# Editing a nanobody against Immunity protein 51

The target is Immunity protein 51 from Actinomycetes: MTIKLHDFDGEHSLTLDVGGLAADAAVVDAEHEPNGYFWEGLVRFAWPDIAERLDFDSEAGMFCAVGSPSDLALLKTAVESVITSPEAVRDIIARAETSGFEFDD

The starting nanobody: QVQLVETGGGLVQPGGSLRLSCAASGFRVNKAGVGWARQVPGKGLEWVSRIYSRGRTYYQDSVKGRFTISRDNAKSTVYLQMNSLKPEDTAVYYCAKRVYSDYTIRILWGQGTQVTVSS

Computed backbone of the complex, before any changes:
């Protein structure tokens, strides 16, 4: 289960295959679906400065961000730090819900 | 399943206007990148315009200022307003969405709609 960077006709994107991630249990325990839309929301909440410079093209089976190679490299590092950590994801979800942030999962 | 159906093509004189519609189903239009590509006779397929989930748009240089992409989320529809049409805009226009399956990004195309710009 991997994060990949793409160069598709000069358009750069990052994809995350969702499902089967170590963090999925934390997402389900918080009564969310661990789909591409959930991860898009998590990224928008946790890293708003990076996310503001990106576009998204997610679907249920895949998180997808589009943007510059440098912004996508930053996003890759950030996402890698949480997809293997159920505790980190639980913390982010808790903070997001306390602030009234709505996931689109 | 994702489906894209284009309408609105036709014959128009140079300088005229057309609006293409792409009826989309199987995904949320405001949460995805959707675009228009065209097949120009004797040339390959080329991107014309795209609109992304946050509303940012892309236009090929040859159509900037003449074409406008937009969407209506309530109708699950993406539009391409084409103004000041030129004979070189003659093509089959396809609505297109990127879809991801194992290790590859692929383009899902609609059936296409013919636009002919001729005197």
């Amino acid at each position: 289960m991997t994060i990949k960077l793409h160069d598709f006709d000069g358009e750069h994107s990052l994809t995350l295959d969702v499902g089967g991630l170590a963090a999925d249990a934390a997402v389900v325990d918080a009564e969310h679906e661990p789909n591409g839309y959930f991860w898009e929301g998590l990224v928008r909440f946790a890293w708003p400065d990076i996310a503001e410079r990106l576009d998204f093209d997610s679907e249920a089976g895949m998180f997808c961000a589009v943007g510059s190679p440098s912004d996508l490299a930053l996003l890759k590092t950030a996402v890698e730090s949480v997809i293997t950590s159920p505790e980190a994801v639980r913390d982010i979800i808790a903070r997001a819900e306390t602030s009234g942030f709505e996931f689109d999962d | 399943q994702v489906q894209l159906v284009e309408t609105g093509g036709g014959l128009v004189q140079p300088g005229g206007s057309l609006r293409l519609s792409c009826a989309a189903s199987g995904f949320r239009v405001n949460k995805a990148g959707v675009g228009w590509a065209r097949q120009v006779p004797g040339k390959g397929l080329e991107w014309v315009s795209r609109i992304y989930s946050r509303g940012r748009t892309y236009y090929q240089d040859s159509v900037k200022g003449r074409f406008t992409i937009s969407r209506d989320n309530a109708k699950s529809t993406v539009y391409l307003q084409m103004n000041s049409l030129k004979p070189e805009d003659t093509a089959v226009y396809y609505c297109a969405k990127r879809v991801y399956s194992d290790y590859t990004i692929r383009i899902l195309w609609g059936q296409g709609t013919q636009v002919t710009v001729s005197s």

None of these binders has been made or tested, and all structures and binding outcomes are computed predictions.

## 1. I105V

The binder's Ile105, in CDR3, rests against His6 and Thr15 on the target's strands. Shortening it to valine is a probable improvement in predicted binding.

Val105 keeps His6 and trades Thr15 for target Phe8, while binder Tyr100 gains target Asp57 and Cys64. The smaller side chain may let the loop settle differently. This variant becomes the baseline.

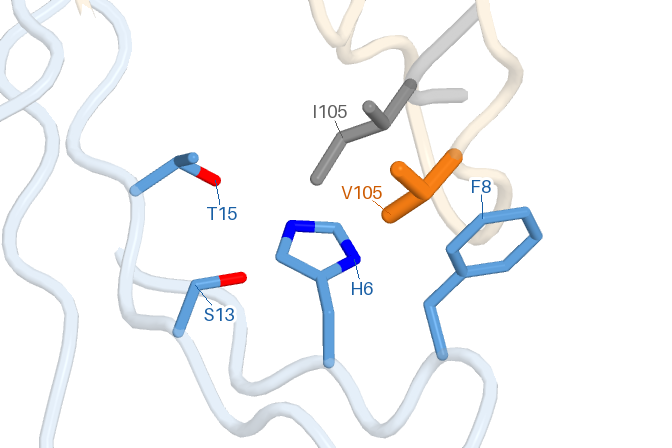
I105V beside target His6, Phe8 and Thr15, with the old side chain gray, the new one orange and target residues blue. The close-ups each come from a single predicted structure, whose polar contacts are dashed; only those that persist from model to model count as bonds in the text.

## 2. G33R and R98N

Gly33 in CDR1 offers only a backbone hydrogen bond to target Asp57, and Arg98 in CDR3 pairs with target Glu11. From what the model says, these edits likely enhance binding greatly.

Arg33 keeps the backbone bond, forms salt bridges with target Glu11 and Asp55, and lies against Phe56 and Val66. Asn98 makes little contact. Positive charge seems better placed at position 33 to reach this acidic patch. Both edits enter the baseline.

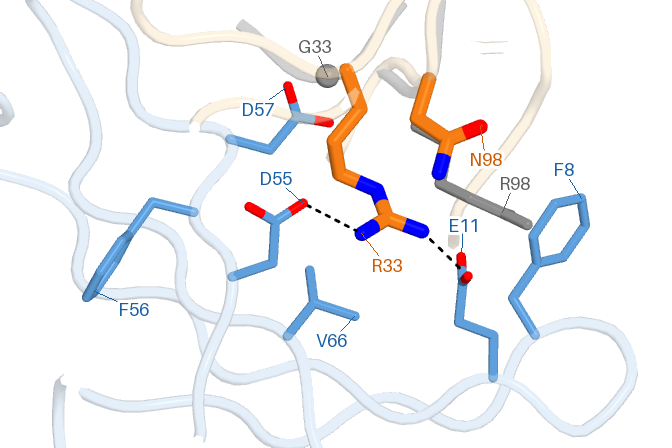
G33R and R98N with target Glu11, Asp55, Asp57 and Val66.

## 3. N98R, D102T and V105W

In CDR3, Asn98 skims the target, Asp102 pairs with target Lys4, and Val105 meets target His6 and Phe8. In the prediction, this variant seems to bind far less strongly than the baseline.

No reliable bound arrangement emerges. Tryptophan may be too bulky for valine's place, but the edits cannot be separated.

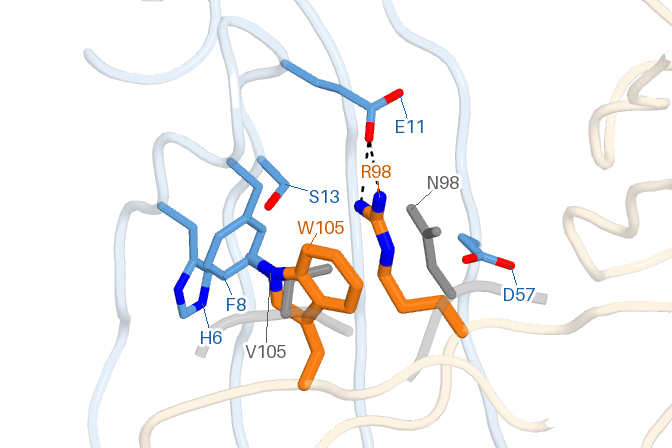
N98R and V105W with target His6, Phe8 and Glu11.

## 4. R28K and N98R

Arg28 in CDR1 contacts the target's Tyr37 and Asp104 backbone, while binder Asn98 is scarcely engaged. Evaluated computationally, the pair hurts binding.

Lys28 preserves those contacts and Arg98 regains target Glu11, but binder Arg33 loses its fit against target Asp57 and Val66. The two arginines may compete for the same patch.

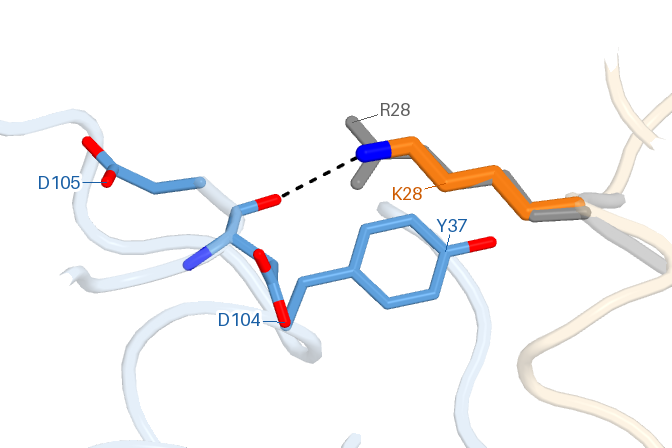
R28K with target Tyr37, Asp104 and Asp105.

## 5. K31V, Y52T and D102E

Lys31 in CDR1 touches target Tyr37 and pairs with Glu40 and Asp104. Tyr52 in CDR2 leans on target Asp55, and binder Asp102 pairs with target Lys4. What these edits do to predicted binding is weaken it.

Val31 retains only Tyr37, Thr52 hardly reaches Asp55, and Glu102 touches Lys4 without a salt bridge. Lost charge pairs are a plausible cause.

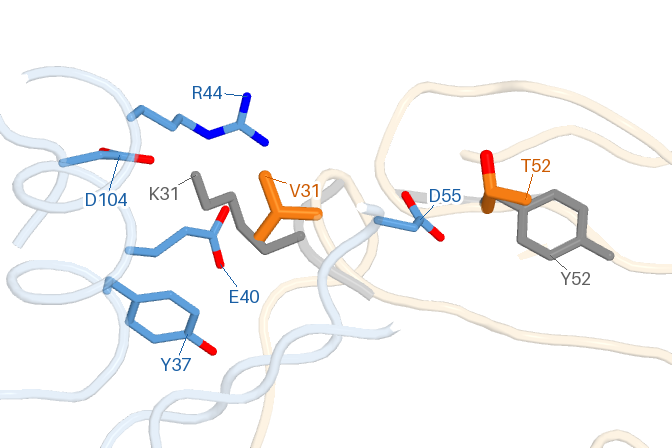
K31V and Y52T with target Tyr37, Glu40, Asp55 and Asp104.

## 6. F27W

Phe27 in CDR1 only grazes target Tyr37 and Glu59. With F27W, the modelled binder holds the target less firmly.

Trp27 finds no lasting contact, and neighboring Arg28 loses its backbone hydrogen bond to target Tyr37. The larger ring may disturb the loop.

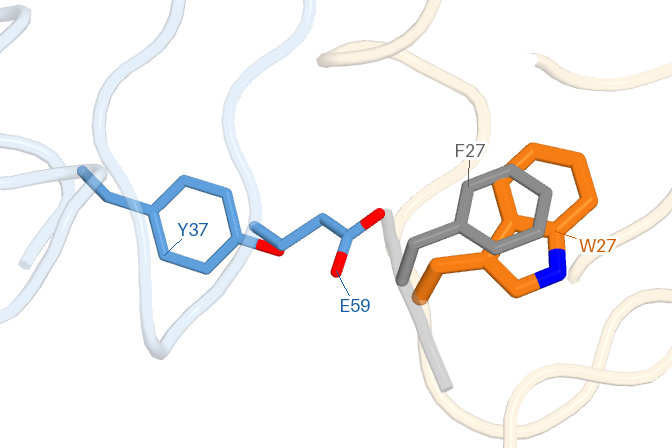
F27W with target Tyr37 and Glu59.

## 7. R54N

Arg54 in CDR2 hydrogen bonds to the target backbone at Ala51 and Leu54 and pairs with Glu52. For predicted binding, R54N is a probable wash.

Asn54 gives all this up and merely brushes target Asp55. Perhaps the arginine's contacts barely repay the cost of shedding water. The baseline keeps Arg54.

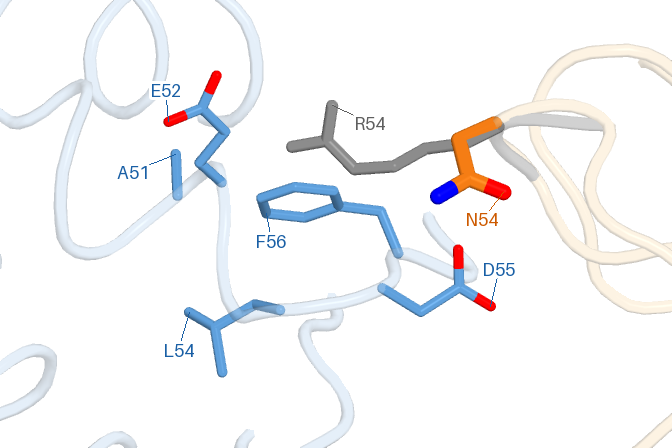
R54N with target Ala51, Glu52, Leu54 and Asp55.

## 8. K97R

Lys97 in CDR3 forms salt bridges with target Asp57 and Glu59. According to the model, K97R likely diminishes binding.

Arg97 keeps both bridges and adds a hydrogen bond to the Asp57 backbone, so the contacts do not explain the loss.

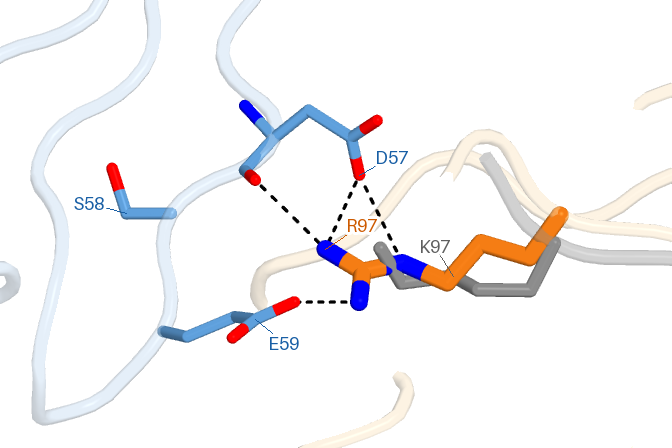
K97R with target Asp57, Ser58 and Glu59.

## 9. R33G and D102P

Binder Arg33 bridges target Glu11 and Asp55, and binder Asp102 pairs with target Lys4. The computed variant appears to bind less strongly than the baseline.

Gly33 retains only the backbone bond to target Asp57, and Pro102 makes faint contact. Binder Arg50 and Arg56 pick up salt bridges, apparently too little compensation for those lost.

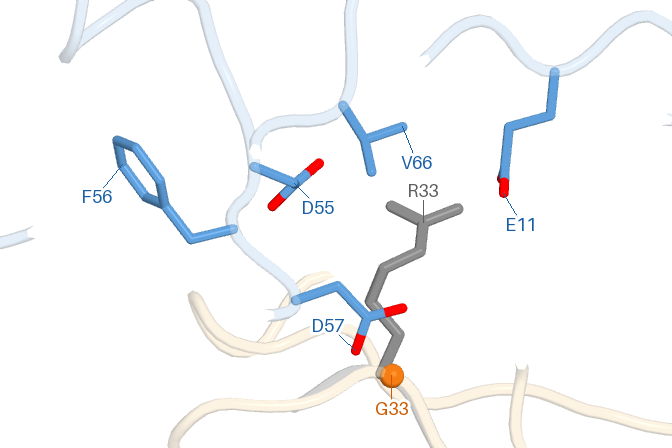
R33G with target Glu11, Asp55, Asp57 and Val66.

## 10. F27Y and Y100P

Binder Phe27 sits at the interface's fringe. Tyr100 in CDR3 nestles against target Thr15, Met62 and Cys64 and hydrogen bonds to Asp57. When binding is computed, these edits hurt it badly.

Tyr27 stays marginal, while Pro100 loses Thr15 and the hydrogen bond. Proline lacks tyrosine's reach and constrains the backbone, making it the likelier cause.

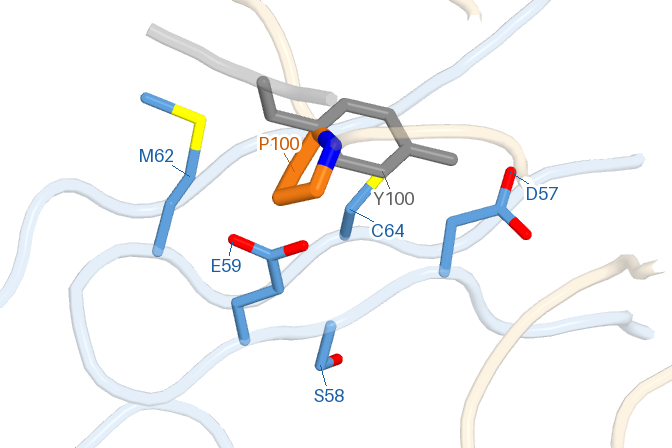
Y100P with target Asp57, Glu59, Met62 and Cys64, the old binder laid onto the new pose.

## 11. R33W and Y100V

Binder Arg33 engages the target's acidic patch, and binder Tyr100 covers target Met62 and Cys64. The expected effect of replacing both is to weaken binding sharply.

The model cannot place this variant with confidence. Losing both a charge and an aromatic hydrogen bond donor may leave too little to anchor it.

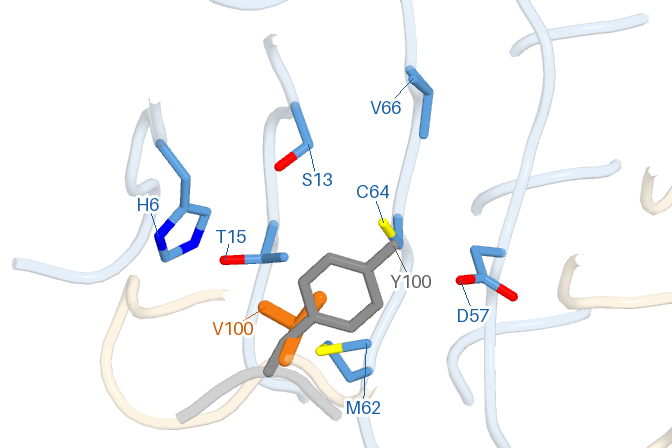
Y100V with target Thr15, Asp57, Met62 and Cys64, the variant laid onto the earlier design's pose.

## 12. R28K, K31R and R33S

In CDR1, Arg28 and Lys31 both contact target Tyr37 and Asp104, and Arg33 bridges target Glu11 and Asp55. With these edits, the binder is predicted to hold the target less firmly.

Lys28 keeps only its contact with Tyr37, Arg31 pairs with target Glu40 but loses the Asp104 salt bridge, and Ser33 retains just a backbone bond. Reduced charge pairing probably contributes.

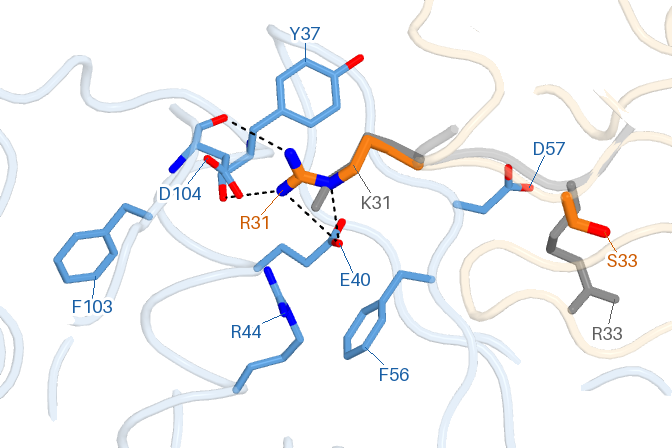
K31R and R33S with target Tyr37, Glu40, Asp57 and Asp104.

## 13. Y52F, R54N and R56N

In CDR2, Tyr52 leans on target Asp55, Arg54 reaches target Ala51, Glu52 and Leu54, and Arg56 has no stable partner. The prediction for this trio: probable improvement.

Asn54 makes a backbone hydrogen bond to Asp55, Phe52 just grazes it, and Asn56 stays free. R54N alone is neutral, so the gain presumably involves the other edits, perhaps through removal of unpaired charge. All three join the baseline.

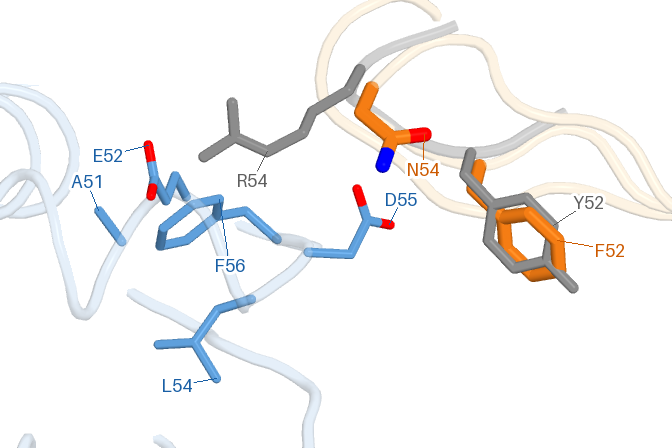
R54N and Y52F with target Ala51, Glu52 and Asp55.

## 14. S53I

Ser53 in CDR2 sits against target Phe56 and makes a backbone hydrogen bond to Asp55. From what the model says, S53I likely diminishes binding severely.

Ile53 keeps both contacts, but binder Asn54 loses its bond to Asp55 and binder Lys97 its bridge to target Asp57. The branched bulk may push neighbors out of position.

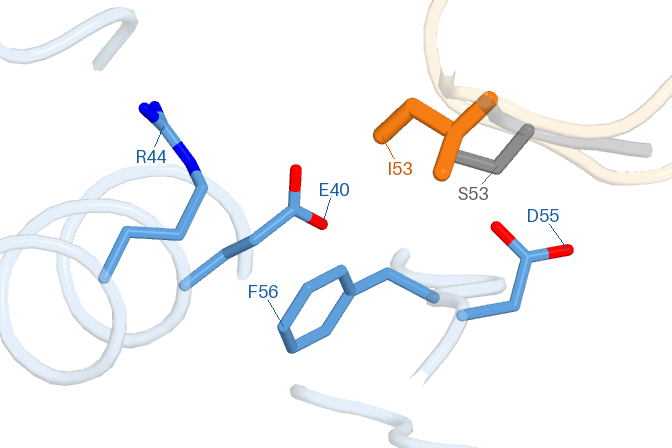
S53I with target Glu40, Arg44, Asp55 and Phe56.

## 15. R33G

Binder Arg33 pairs with target Glu11 and Asp55 and lies along Asp57 and Val66. In the model, the glycine variant seems to bind far less strongly than the baseline.

Only the backbone bond to Asp57 survives at this position. This lone edit isolates the arginine side chain's value, which probably comes from both charge and reach.

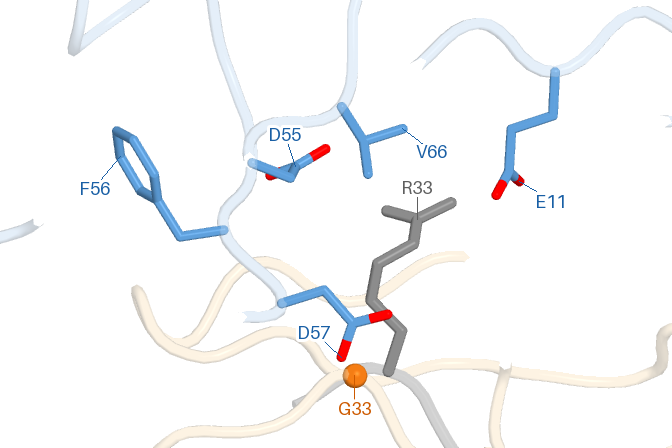
R33G with target Glu11, Asp55, Asp57 and Val66.

## 16. D102Q and V105Q

In CDR3, Asp102 pairs with target Lys4, and Val105 rests on target His6 and Phe8. In the computed evaluation, the two glutamines hurt binding greatly.

Gln102 loses the salt bridge. Gln105 keeps Phe8 and hydrogen bonds to target Ser13, but leaves His6. The new bond apparently cannot replace a charge pair and a compact nonpolar contact.

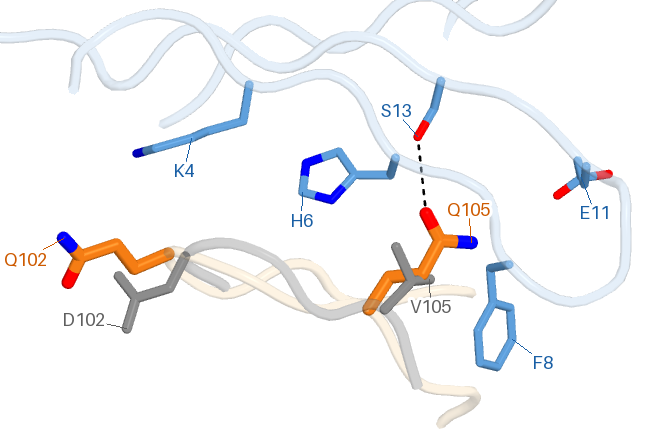
V105Q and D102Q with target Lys4, His6, Phe8 and Ser13.

## 17. Y100L

Binder Tyr100 spans target Thr15, Asp57, Met62 and Cys64. What Y100L does to predicted binding is weaken it drastically.

No dependable pose results. Leucine is hydrophobic but lacks the flat ring and hydroxyl, suggesting that hydrophobicity alone is insufficient here.

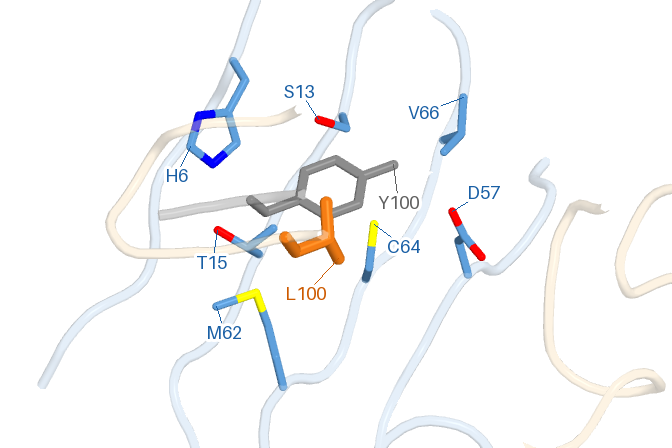
Y100L with target Thr15, Asp57, Met62 and Cys64.

## 18. A32I and N54Y

Ala32 in CDR1 skims target Phe56 and Asp57, and Asn54 in CDR2 makes a backbone bond to target Asp55. With these edits, the binder is expected to hold the target less firmly.

Ile32 remains barely engaged. Tyr54 exchanges Asp55 for target Arg44, Ala51 and Phe56, while binder Arg28 loses its backbone bond to target Tyr37. The added bulk may shift both loops.

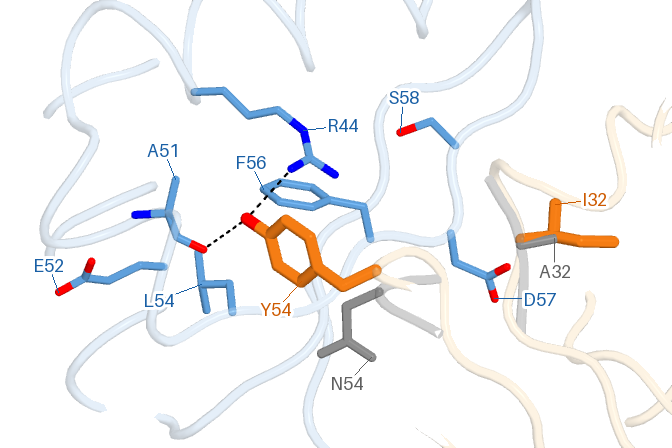
N54Y and A32I with target Arg44, Ala51, Phe56 and Asp57.

## 19. R33Y

Binder Arg33 supplies positive charge to target Glu11 and Asp55. The prediction for R33Y: probable impairment, and a large one.

Tyr33 touches the same target residues but forms no salt bridges, which suggests that filling the space cannot substitute for charge.

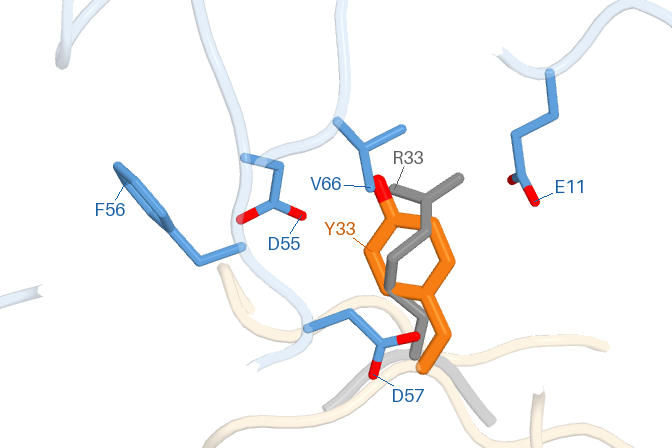
R33Y with target Glu11, Asp55, Asp57 and Val66.

## What the predictions favor

The best design is variant 13, which carries G33R, Y52F, R54N, R56N, R98N and I105V and is predicted to bind far better than the start.

Its sequence: QVQLVETGGGLVQPGGSLRLSCAASGFRVNKARVGWARQVPGKGLEWVSRIFSNGNTYYQDSVKGRFTISRDNAKSTVYLQMNSLKPEDTAVYYCAKNVYSDYTVRILWGQGTQVTVSS

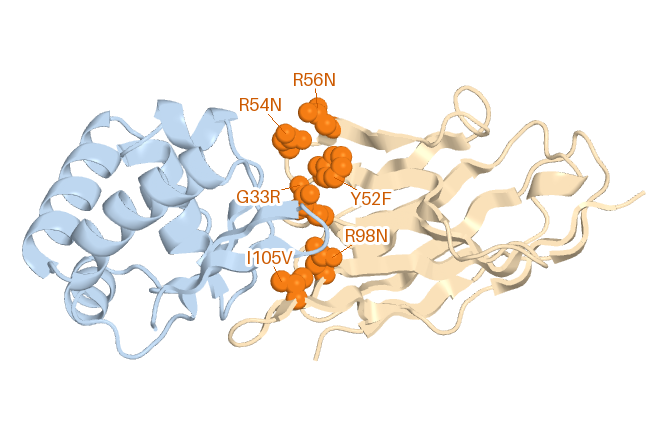
The final complex, with the target pale blue, the binder pale orange and side chains that differ from the start as orange spheres.

The predictions favor well-placed positive charge against this acidic surface. Binder Arg33 is central, pairing with target Glu11 and Asp55. Around it, binder Arg50 also meets Glu11, binder Lys31 meets target Glu40 and Asp104, and binder Lys97, preferred over arginine, meets target Asp57 and Glu59.

In CDR3, they favor tyrosine at 100 against target Met62 and Cys64, compact valine at 105 against target His6 and Phe8, and, less certainly, aspartate at 102 opposite target Lys4. In CDR2, they favor a small serine at 53 and need no charge at 54 or 56.

They argue against extra bulk at binder positions 27 and 53, probably against a second arginine at 98, and most consistently against replacing Arg33 or Tyr100.